A surface that mixes exposed hydrophobic side chains with carboxylates poses an awkward problem: a binder must cover the greasy parts without stripping water from charges that it cannot pair. Such a site lay across the strands and helices of the tRNA threonylcarbamoyladenosine biosynthesis protein TsaE from Dadabacteria bacterium, and the binder facing it was a nanobody. All structures and outcomes here were computed rather than measured, with each effect on binding inferred from a modelled complex and the scoring of its interface.

The target sequence was: MEHGFLLEVGKPEETMLCGEIMGKLIPRGSIVGLTGDLGAGKTVFAKGLARGLGIEEEPNSPTFVIMSCYEGSVPLFHFDVYRLSGGAEFEDTGYEEFFYGDGISVVEWADKIRDVLPANAVIIDIQSPPQGAEESRTIKVTGEGQWLLSFKNTAEQALLASKR

The starting nanobody was: DVQLQASGGGSVQAGGSLRLSCVASQNILNFMFMGWYRQVPGSQRERVALIADRIKKYAGSVEGRFTISRDNAKNSIYLQMNNLKPEDSAVYYCRAAGLRSYWGQGTQVTVSS

Modelled complex:
């Protein structure tokens, strides 16, 4: 069953908090696609996700090799496909060795490879709202599974507490 | 362009060991991962082992018996294959993957009963 909802964050720490909550709830083998403009907070969300997975090393976007790996109790495969022309080029990278295992894959600039993403990928679209504070963002979440409803409820409660 | 030279195959009796080597023509730190795959005639090529940064992955059928390793100074990866079984017989290929995948020529491993 597909779900879609929107979270509003006012600062980068709240973007990271959303990622962290997702990391604590996301099933093994999940794929997370991050979309949004440069500076929207994709890497901040990915750092949160790593924290939620118990990974102590903070991910930085891979600048040369397309993917970086982080090992904790659950491996995190952090892709940045900015340099790719599209899904055809991505298919030659060997990404399938990571997408279809027990780790968590997070893909920055995922809209470039939308045709390669499986239907059950969780899509996280981070945008600046038209009339919001400079650090405000909307985080649109699209995906499947009951865990995502648990994520929605937990994130909404945590964001209310953060605004106090 | 990237060239991969695989070697170390051969014939061995069940229970024996072999060590495969794959030398890359370029700095292997520039690849997303490197790995070993094998193919039996009439079947699809299957992943045996791969190494990506600090992470190693193995096919379940070889875990505990095979070890992948990397020597960055020699631009090489290795596959130590212990306690070999007849079902391990195949052509073994090395792969280096990044913006695209590169494959070596195969090296035959034959394990007799």
């Amino acid at each position: 069953m597909e779900h879609g909802f929107l979270l509003e964050v006012g600062k980068p720490e709240e973007t990271m908090l959303c990622g962290e909550i997702m990391g604590k709830l996301i099933p093994r083998g999940s794929i997370v696609g991050l979309t949004g403009d440069l500076g929207a907070g994709k890497t901040v969300f990915a750092k949160g996700l790593a924290r939620g997975l118990g990974i102590e090393e903070e991910p930085n976007s891979p600048t040369f090799v397309i993917m970086s790996c982080y090992e904790g109790s659950v491996p995190l495969f952090h892709f940045d496909v900015y340099r790719l022309s599209g899904g055809a080029e991505f298919e030659d990278t060997g990404y399938e060795e990571f997408f279809y295992g027990d780790g968590i894959s997070v893909v920055e600039w995922a809209d470039k490879i939308r045709d390669v993403l499986p239907a059950n990928a969780v899509i996280i679209d981070i945008q600046s709202p038209p009339q919001g504070a400079e650090e405000s963002r909307t985080i649109k979440v699209t995906g499947e599974g009951q865990w995502l409803l648990s994520f929605k409820n937990t994130a909404e409660q945590a964001l209310l507490a953060s605004k106090r | 362009d990237v060239q991969l030279q695989a070697s170390g195959g051969g014939s061995v009796q069940a229970g024996g060991s072999l060590r495969l080597s794959c030398v890359a023509s370029q700095n292997i730190l520039n690849f997303m991962f490197m790995g070993w795959y094998r193919q039996v005639p009439g079947s699809q090529r299957e992943r045996v082992a791969l190494i990506a940064d600090r992470i190693k992955k193995y096919a379940g059928s070889v875990e505990g018996r095979f070890t992948i390793s990397r020597d960055n100074a020699k631009n090489s990866i290795y596959l130590q294959m212990n306690n070999l079984k007849p079902e391990d017989s195949a052509v073994y290929y090395c792969r280096a993957a990044g913006l695209r995948s590169y494959w070596g020529q195969g090296t035959q491993v034959t394990v007799s009963s």

Residues were numbered sequentially along each chain, not by an antibody scheme. In the starting model, binder Met32, Phe33, Leu50 and Ala52 gathered around target Phe98. Framework Tyr37 and Arg47 held target Glu97 by a hydrogen bond and a salt bridge, while CDR3 reached target Ile66, Asp92 and Glu96. Every mutation was in the nanobody, and each variant was built on and compared with the running best, which changed only when outranked.

The first variant, p.Ala52Trp, replaced a small CDR2 side chain that rested against target Phe98. It was predicted to be strongly deleterious. The nanobody could no longer be placed reliably on the target, possibly because the indole needed more room than this position offered.

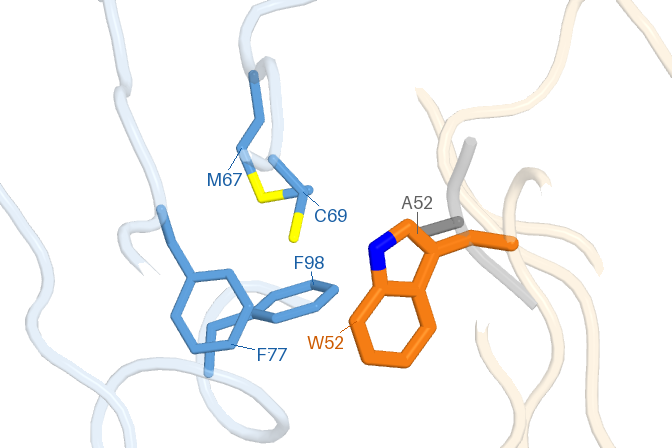
The mutation p.Ala52Trp, with the old side chain in gray, the new one in orange, and target Met67, Cys69, Phe77 and Phe98 in blue. Each close-up shows one of several predicted models, with close polar atoms joined by dashes; the text follows the consensus of the predictions, so the two can differ.

In p.Arg54Asn + p.Lys57Met, CDR2 exchanged an arginine paired with target Glu57 and a lysine hydrogen-bonded to the backbone of target Glu97. This variant ranked better and became the running best. Binder Asn54 only grazed target Glu71, but Met57 lay against target Phe98, and binder Asp53 gained a hydrogen bond to the backbone of target Cys69. Covering the aromatic ring may have outweighed the lost polar contacts, although neither mutation was tested alone.

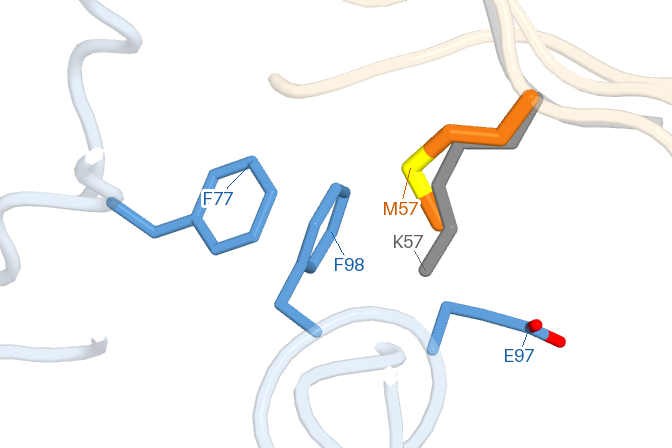
The mutation p.Lys57Met beside target Phe77, Glu97 and Phe98.

The CDR1 mutation p.Asn30Ser shortened a residue that leaned on target Phe64. It was predicted to be neutral and was not kept. The serine just brushed target Val65, suggesting that the original contact had contributed little.

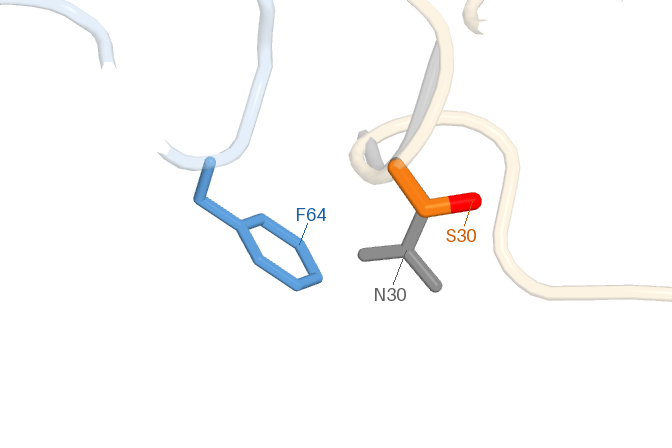
The mutation p.Asn30Ser near target Phe64.

With p.Leu50Asn, an amide replaced a CDR2 leucine that touched target Glu97 and Phe98. The change was computed to be unfavorable. The asparagine hydrogen-bonded to Glu97 but left Phe98, and a bond made in competition with water probably could not repay the lost hydrophobic contact.

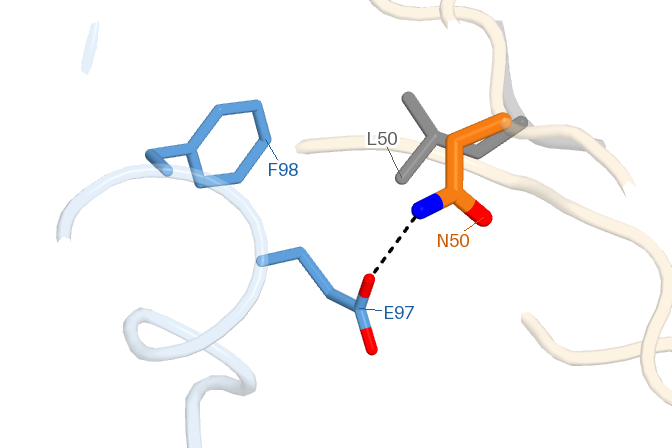
The mutation p.Leu50Asn with target Glu97 and Phe98.

Next, p.Phe33Trp + p.Asp53Asn changed the CDR1 ring lying over target Gly94, Glu97 and Phe98, along with the aspartate bonded to the backbone of target Cys69. The pair was inferior by the score. The tryptophan kept the ring's contacts and added a hydrogen bond to the backbone of target Thr93, but the asparagine scarcely reached Cys69. Binder Met32 also lost target Phe98, and binder Arg95 lost its salt bridge to target Glu97. These losses may have outweighed the new bond.

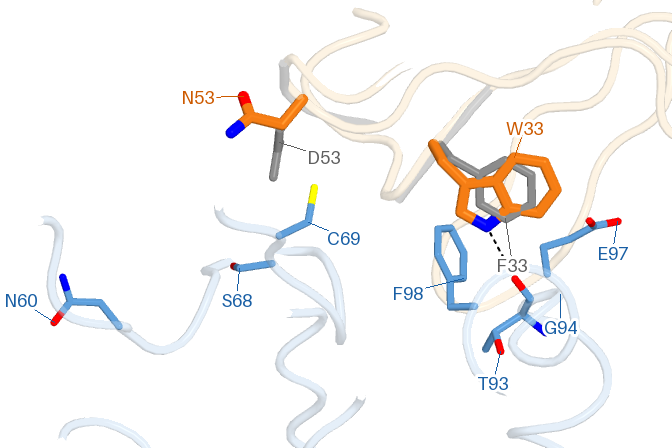
The variant p.Phe33Trp + p.Asp53Asn with target Cys69, Thr93, Gly94, Glu97 and Phe98.

The variant p.Asn54Ser + p.Gly98Ala altered lightly engaged residues, the asparagine near target Glu71 and the CDR3 glycine near target Asp92 and Thr93. Its rank was essentially unchanged, so it was set aside. The serine still skimmed Glu71, and the alanine made only glancing contact with target Phe64 and Thr93. Both positions seemed tolerant of small substitutions.

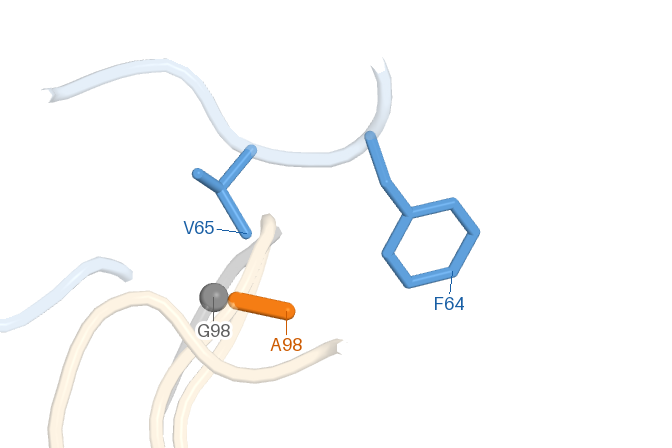
The mutation p.Gly98Ala near target Phe64 and Val65.

In p.Met57Thr, a short, branched residue replaced the methionine that rested on target Phe98. This ranked far worse. The threonine had no consistent partner, and binder Leu50 also lost contact with Phe98. A long nonpolar side chain here probably both covered the ring and supported the neighboring leucine.

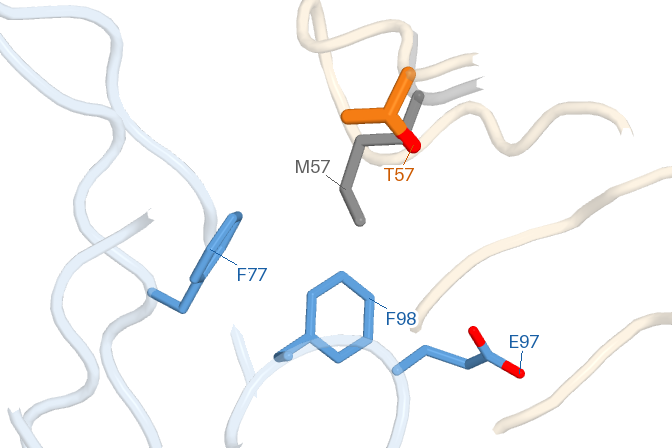
The mutation p.Met57Thr with target Phe77, Glu97 and Phe98.

The mutation p.Ile55Val trimmed a CDR2 side chain lying against target Cys69 and Glu71. It was level by the score, and isoleucine stayed. The valine touched target Cys69 and Pro75, while binder Ser101 lost its main-chain hydrogen bond with target Asp92. One modest hydrophobic contact had apparently been traded for another.

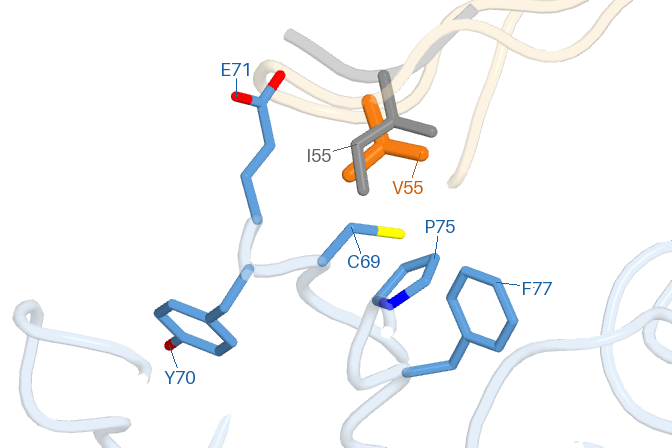
The mutation p.Ile55Val among target Cys69, Tyr70, Glu71, Pro75 and Phe77.

The variant p.Asn30Trp + p.Ser101Asn replaced the asparagine on target Phe64 and the CDR3 serine whose main chain and side chain both bonded to the backbone of target Asp92. The prediction was neutral, and neither mutation was carried forward. The tryptophan found no lasting contact, the new asparagine kept only the side-chain bond, and binder Leu99 gained contact with target Glu89. The extra bulk seemingly offered little without a surface to cover.

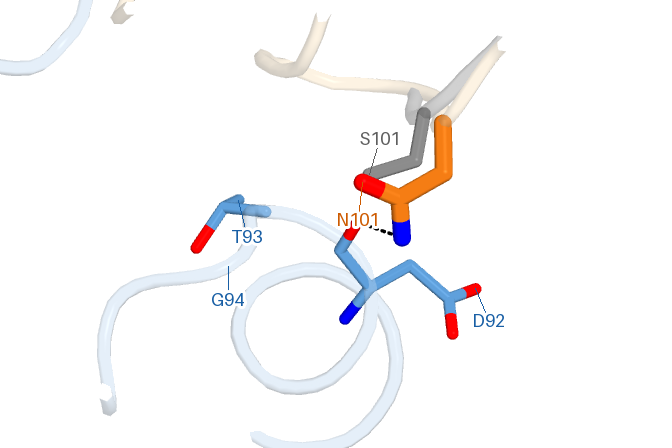
The mutation p.Ser101Asn beside target Asp92, Thr93 and Gly94.

In p.Asp53Gln + p.Ile55Met, longer side chains replaced the aspartate bonded to the backbone of target Cys69 and the isoleucine on target Cys69 and Glu71. Superior by the score, this became the running best. The glutamine kept the backbone bond and also packed against and hydrogen-bonded to target Ser68. The methionine spread across target Cys69, Tyr70, Glu71, Pro75 and Phe77, although binder Ala52 lost target Phe98. Greater reach and flexibility likely suited these strands, but the credit belonged to the pair.

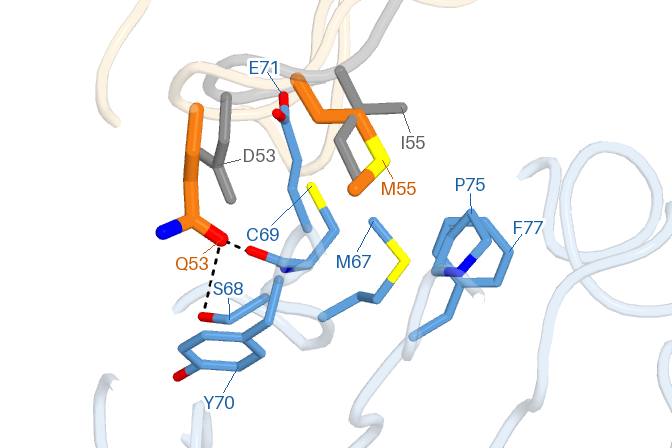
The variant p.Asp53Gln + p.Ile55Met with target Ser68, Cys69, Tyr70, Glu71, Pro75 and Phe77.

Then p.Leu50Val + p.Arg95Leu changed the leucine on target Glu97 and Phe98 and the CDR3 arginine that formed salt bridges with target Glu96 and Glu97. It was computed to be highly unfavorable. Neither new residue held a contact. Binder Tyr37 stopped packing against Glu97, and binder Ser101 lost its main-chain bond with target Asp92. Binder Asn30 and Ala52 regained target Phe64 and Phe98, respectively, but this apparently could not offset losing both packing and charge pairing.

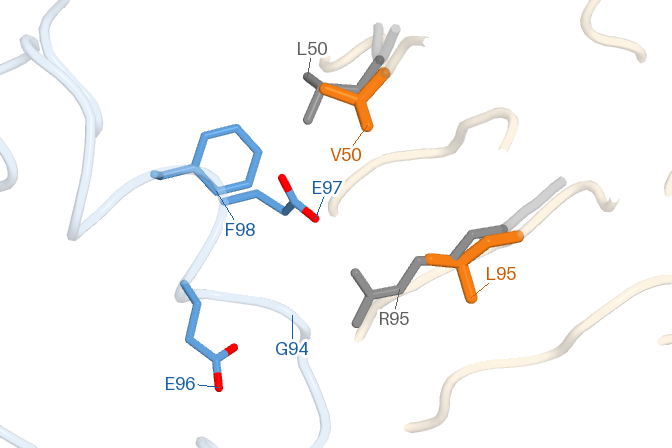
The variant p.Leu50Val + p.Arg95Leu facing target Gly94, Glu96, Glu97 and Phe98.

The variant p.Asn54Phe + p.Leu99Ile altered an asparagine that by then had no regular partner and a CDR3 leucine touching target Ile66 and Arg83. It ranked much worse. The phenylalanine merely grazed target Cys69 and Glu71, and the isoleucine retained only Ile66. Binder Gln53 lost its packing on target Ser68 and its bond to the Cys69 backbone. A disturbed CDR2, altered branching in CDR3, or both could have been responsible.

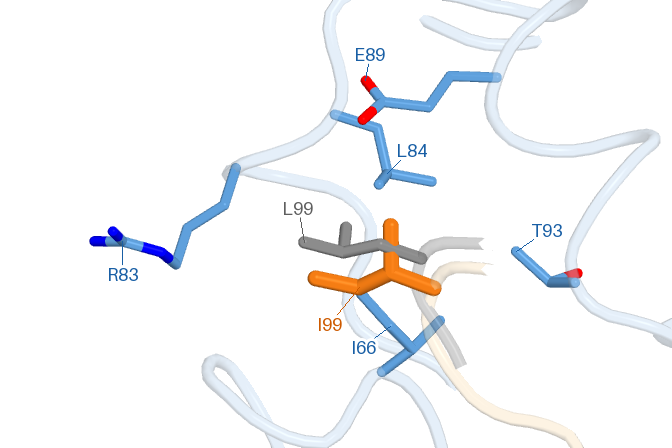
The mutation p.Leu99Ile with target Ile66, Arg83, Leu84, Glu89 and Thr93.

Within CDR2, p.Ala52Ile + p.Lys56Arg replaced an alanine lightly touching target Met67 and Cys69 and a lysine with no stable target contact. It was predicted to be deleterious. The isoleucine met target Cys69 and Phe98, the arginine stayed unengaged, and binder Gln53 gained a bond to the backbone of target Met67. However, binder Leu50 and Met57 both lost Phe98, and binder Leu99 lost target Ile66. As with tryptophan earlier, bulk at binder position 52 may have crowded the interface.

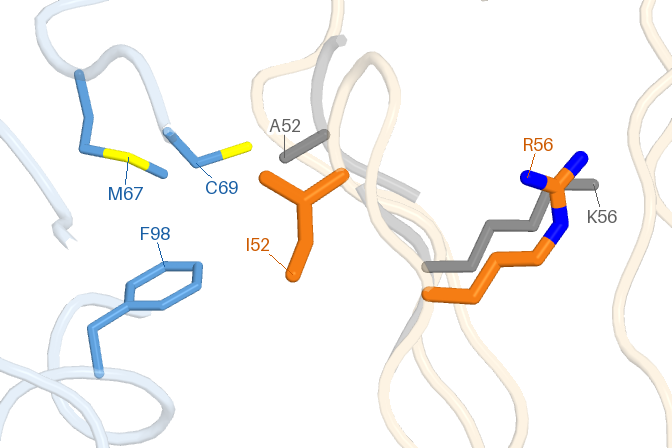
The variant p.Ala52Ile + p.Lys56Arg near target Met67, Cys69 and Phe98.

In p.Leu50Pro + p.Met55Val, the changes fell on the leucine over target Glu97 and Phe98 and the methionine on the target patch around Cys69 and Phe77. The result was inferior by the score. The proline kept only Glu97, and the valine missed target Tyr70 and Glu71. Binder Gln53 lost its packing on target Ser68 and its bond to Cys69, although binder Ala52 regained Phe98. The shorter side chains probably left too much surface uncovered.

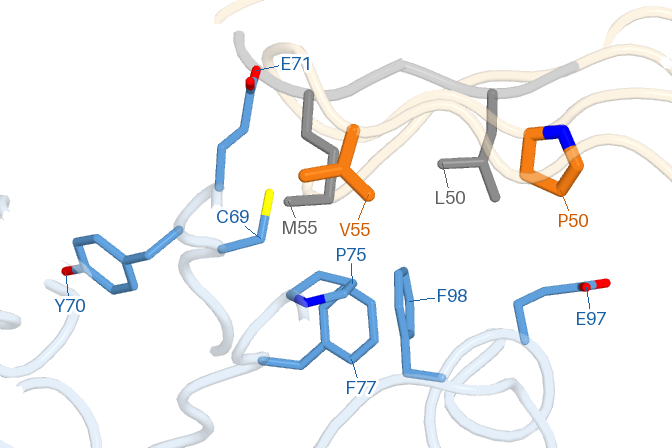
The variant p.Leu50Pro + p.Met55Val with target Cys69, Tyr70, Glu71, Pro75, Phe77, Glu97 and Phe98.

The variant p.Phe33Val + p.Ala97Leu removed the ring on target Gly94, Glu97 and Phe98 and enlarged a CDR3 alanine that just reached target Thr93. It was predicted to be severely deleterious. No trustworthy arrangement of the complex emerged, so contacts could not explain the result. A cavity left by the ring and crowding by the leucine were both plausible.

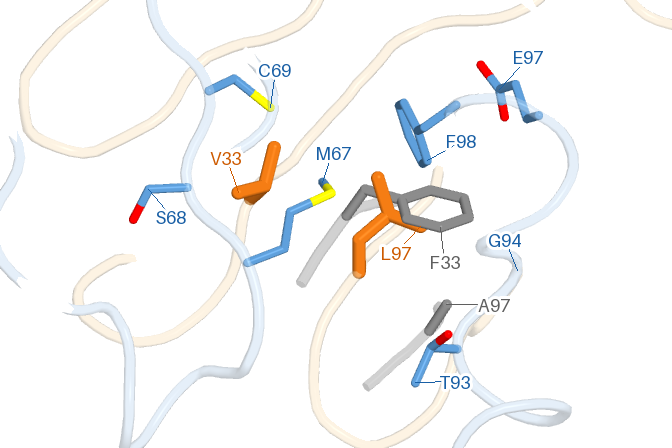
The variant p.Phe33Val + p.Ala97Leu with target Thr93, Gly94, Glu97 and Phe98.

The mutation p.Leu99Arg put a long, charged side chain in place of the CDR3 leucine on target Ile66 and Arg83. It was computed to be favorable and became the running best. The new arginine packed against target Arg83 and Glu89, hydrogen-bonded to the Arg83 backbone and formed a salt bridge with Glu89. These gains seemed to outweigh the nearby positive charge of Arg83.

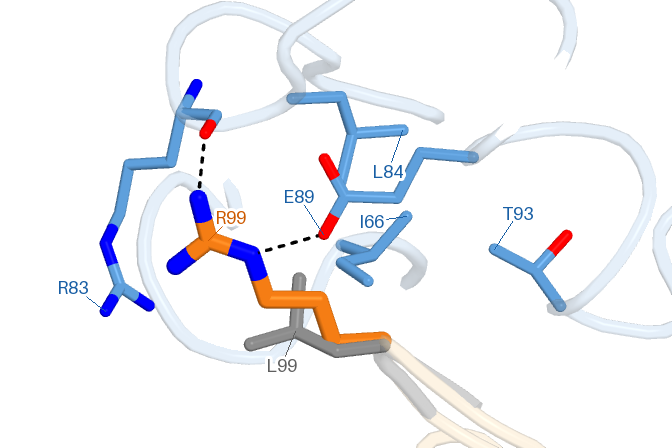
The mutation p.Leu99Arg with target Ile66, Arg83, Leu84, Glu89 and Thr93.

The best design overall therefore carried p.Asp53Gln + p.Arg54Asn + p.Ile55Met + p.Lys57Met + p.Leu99Arg. It ranked far better than the starting nanobody, and its interface was predicted with confidence.

Its sequence was: DVQLQASGGGSVQAGGSLRLSCVASQNILNFMFMGWYRQVPGSQRERVALIAQNMKMYAGSVEGRFTISRDNAKNSIYLQMNNLKPEDSAVYYCRAAGRRSYWGQGTQVTVSS

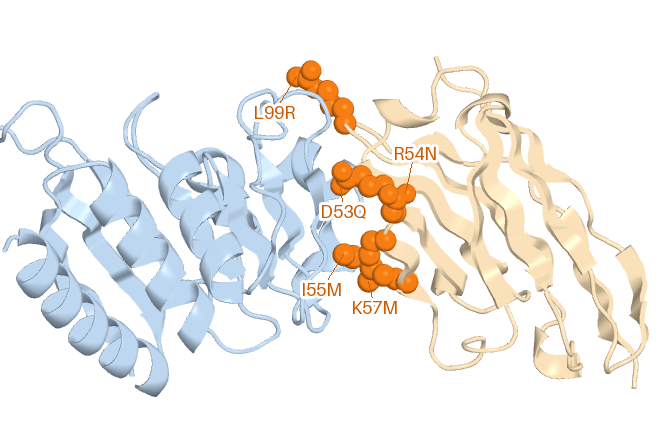
The whole final complex, with the target in pale blue, the binder in pale orange and the side chains that differ from the start as orange spheres.

Taken together, the predictions favored a hydrophobic collar around target Phe98, made of binder Met32, Phe33, Leu50 and Met57, with a small alanine at binder position 52. Along the target strands, they favored long, flexible side chains, with binder Gln53 reaching target Ser68 and the Cys69 backbone, and binder Met55 extending to target Pro75 and Phe77. The acidic helical surface was best met by polar and cationic partners: binder Tyr37, Arg47 and Arg95 for target Glu97, and binder Arg99 for target Glu89. Binder Ser101 added hydrogen bonds to the backbone of target Asp92, although this position, like binder position 30, tolerated change.

The predictions disfavored bulk at binder position 52 and shorter or polar replacements for Leu50 and Met57. Variants that replaced binder Phe33 or Arg95, or put an aromatic ring at position 54, also fared poorly, though always alongside a second mutation. Above all, an added hydrogen bond did not rescue a variant whose packing around target Phe98 had loosened.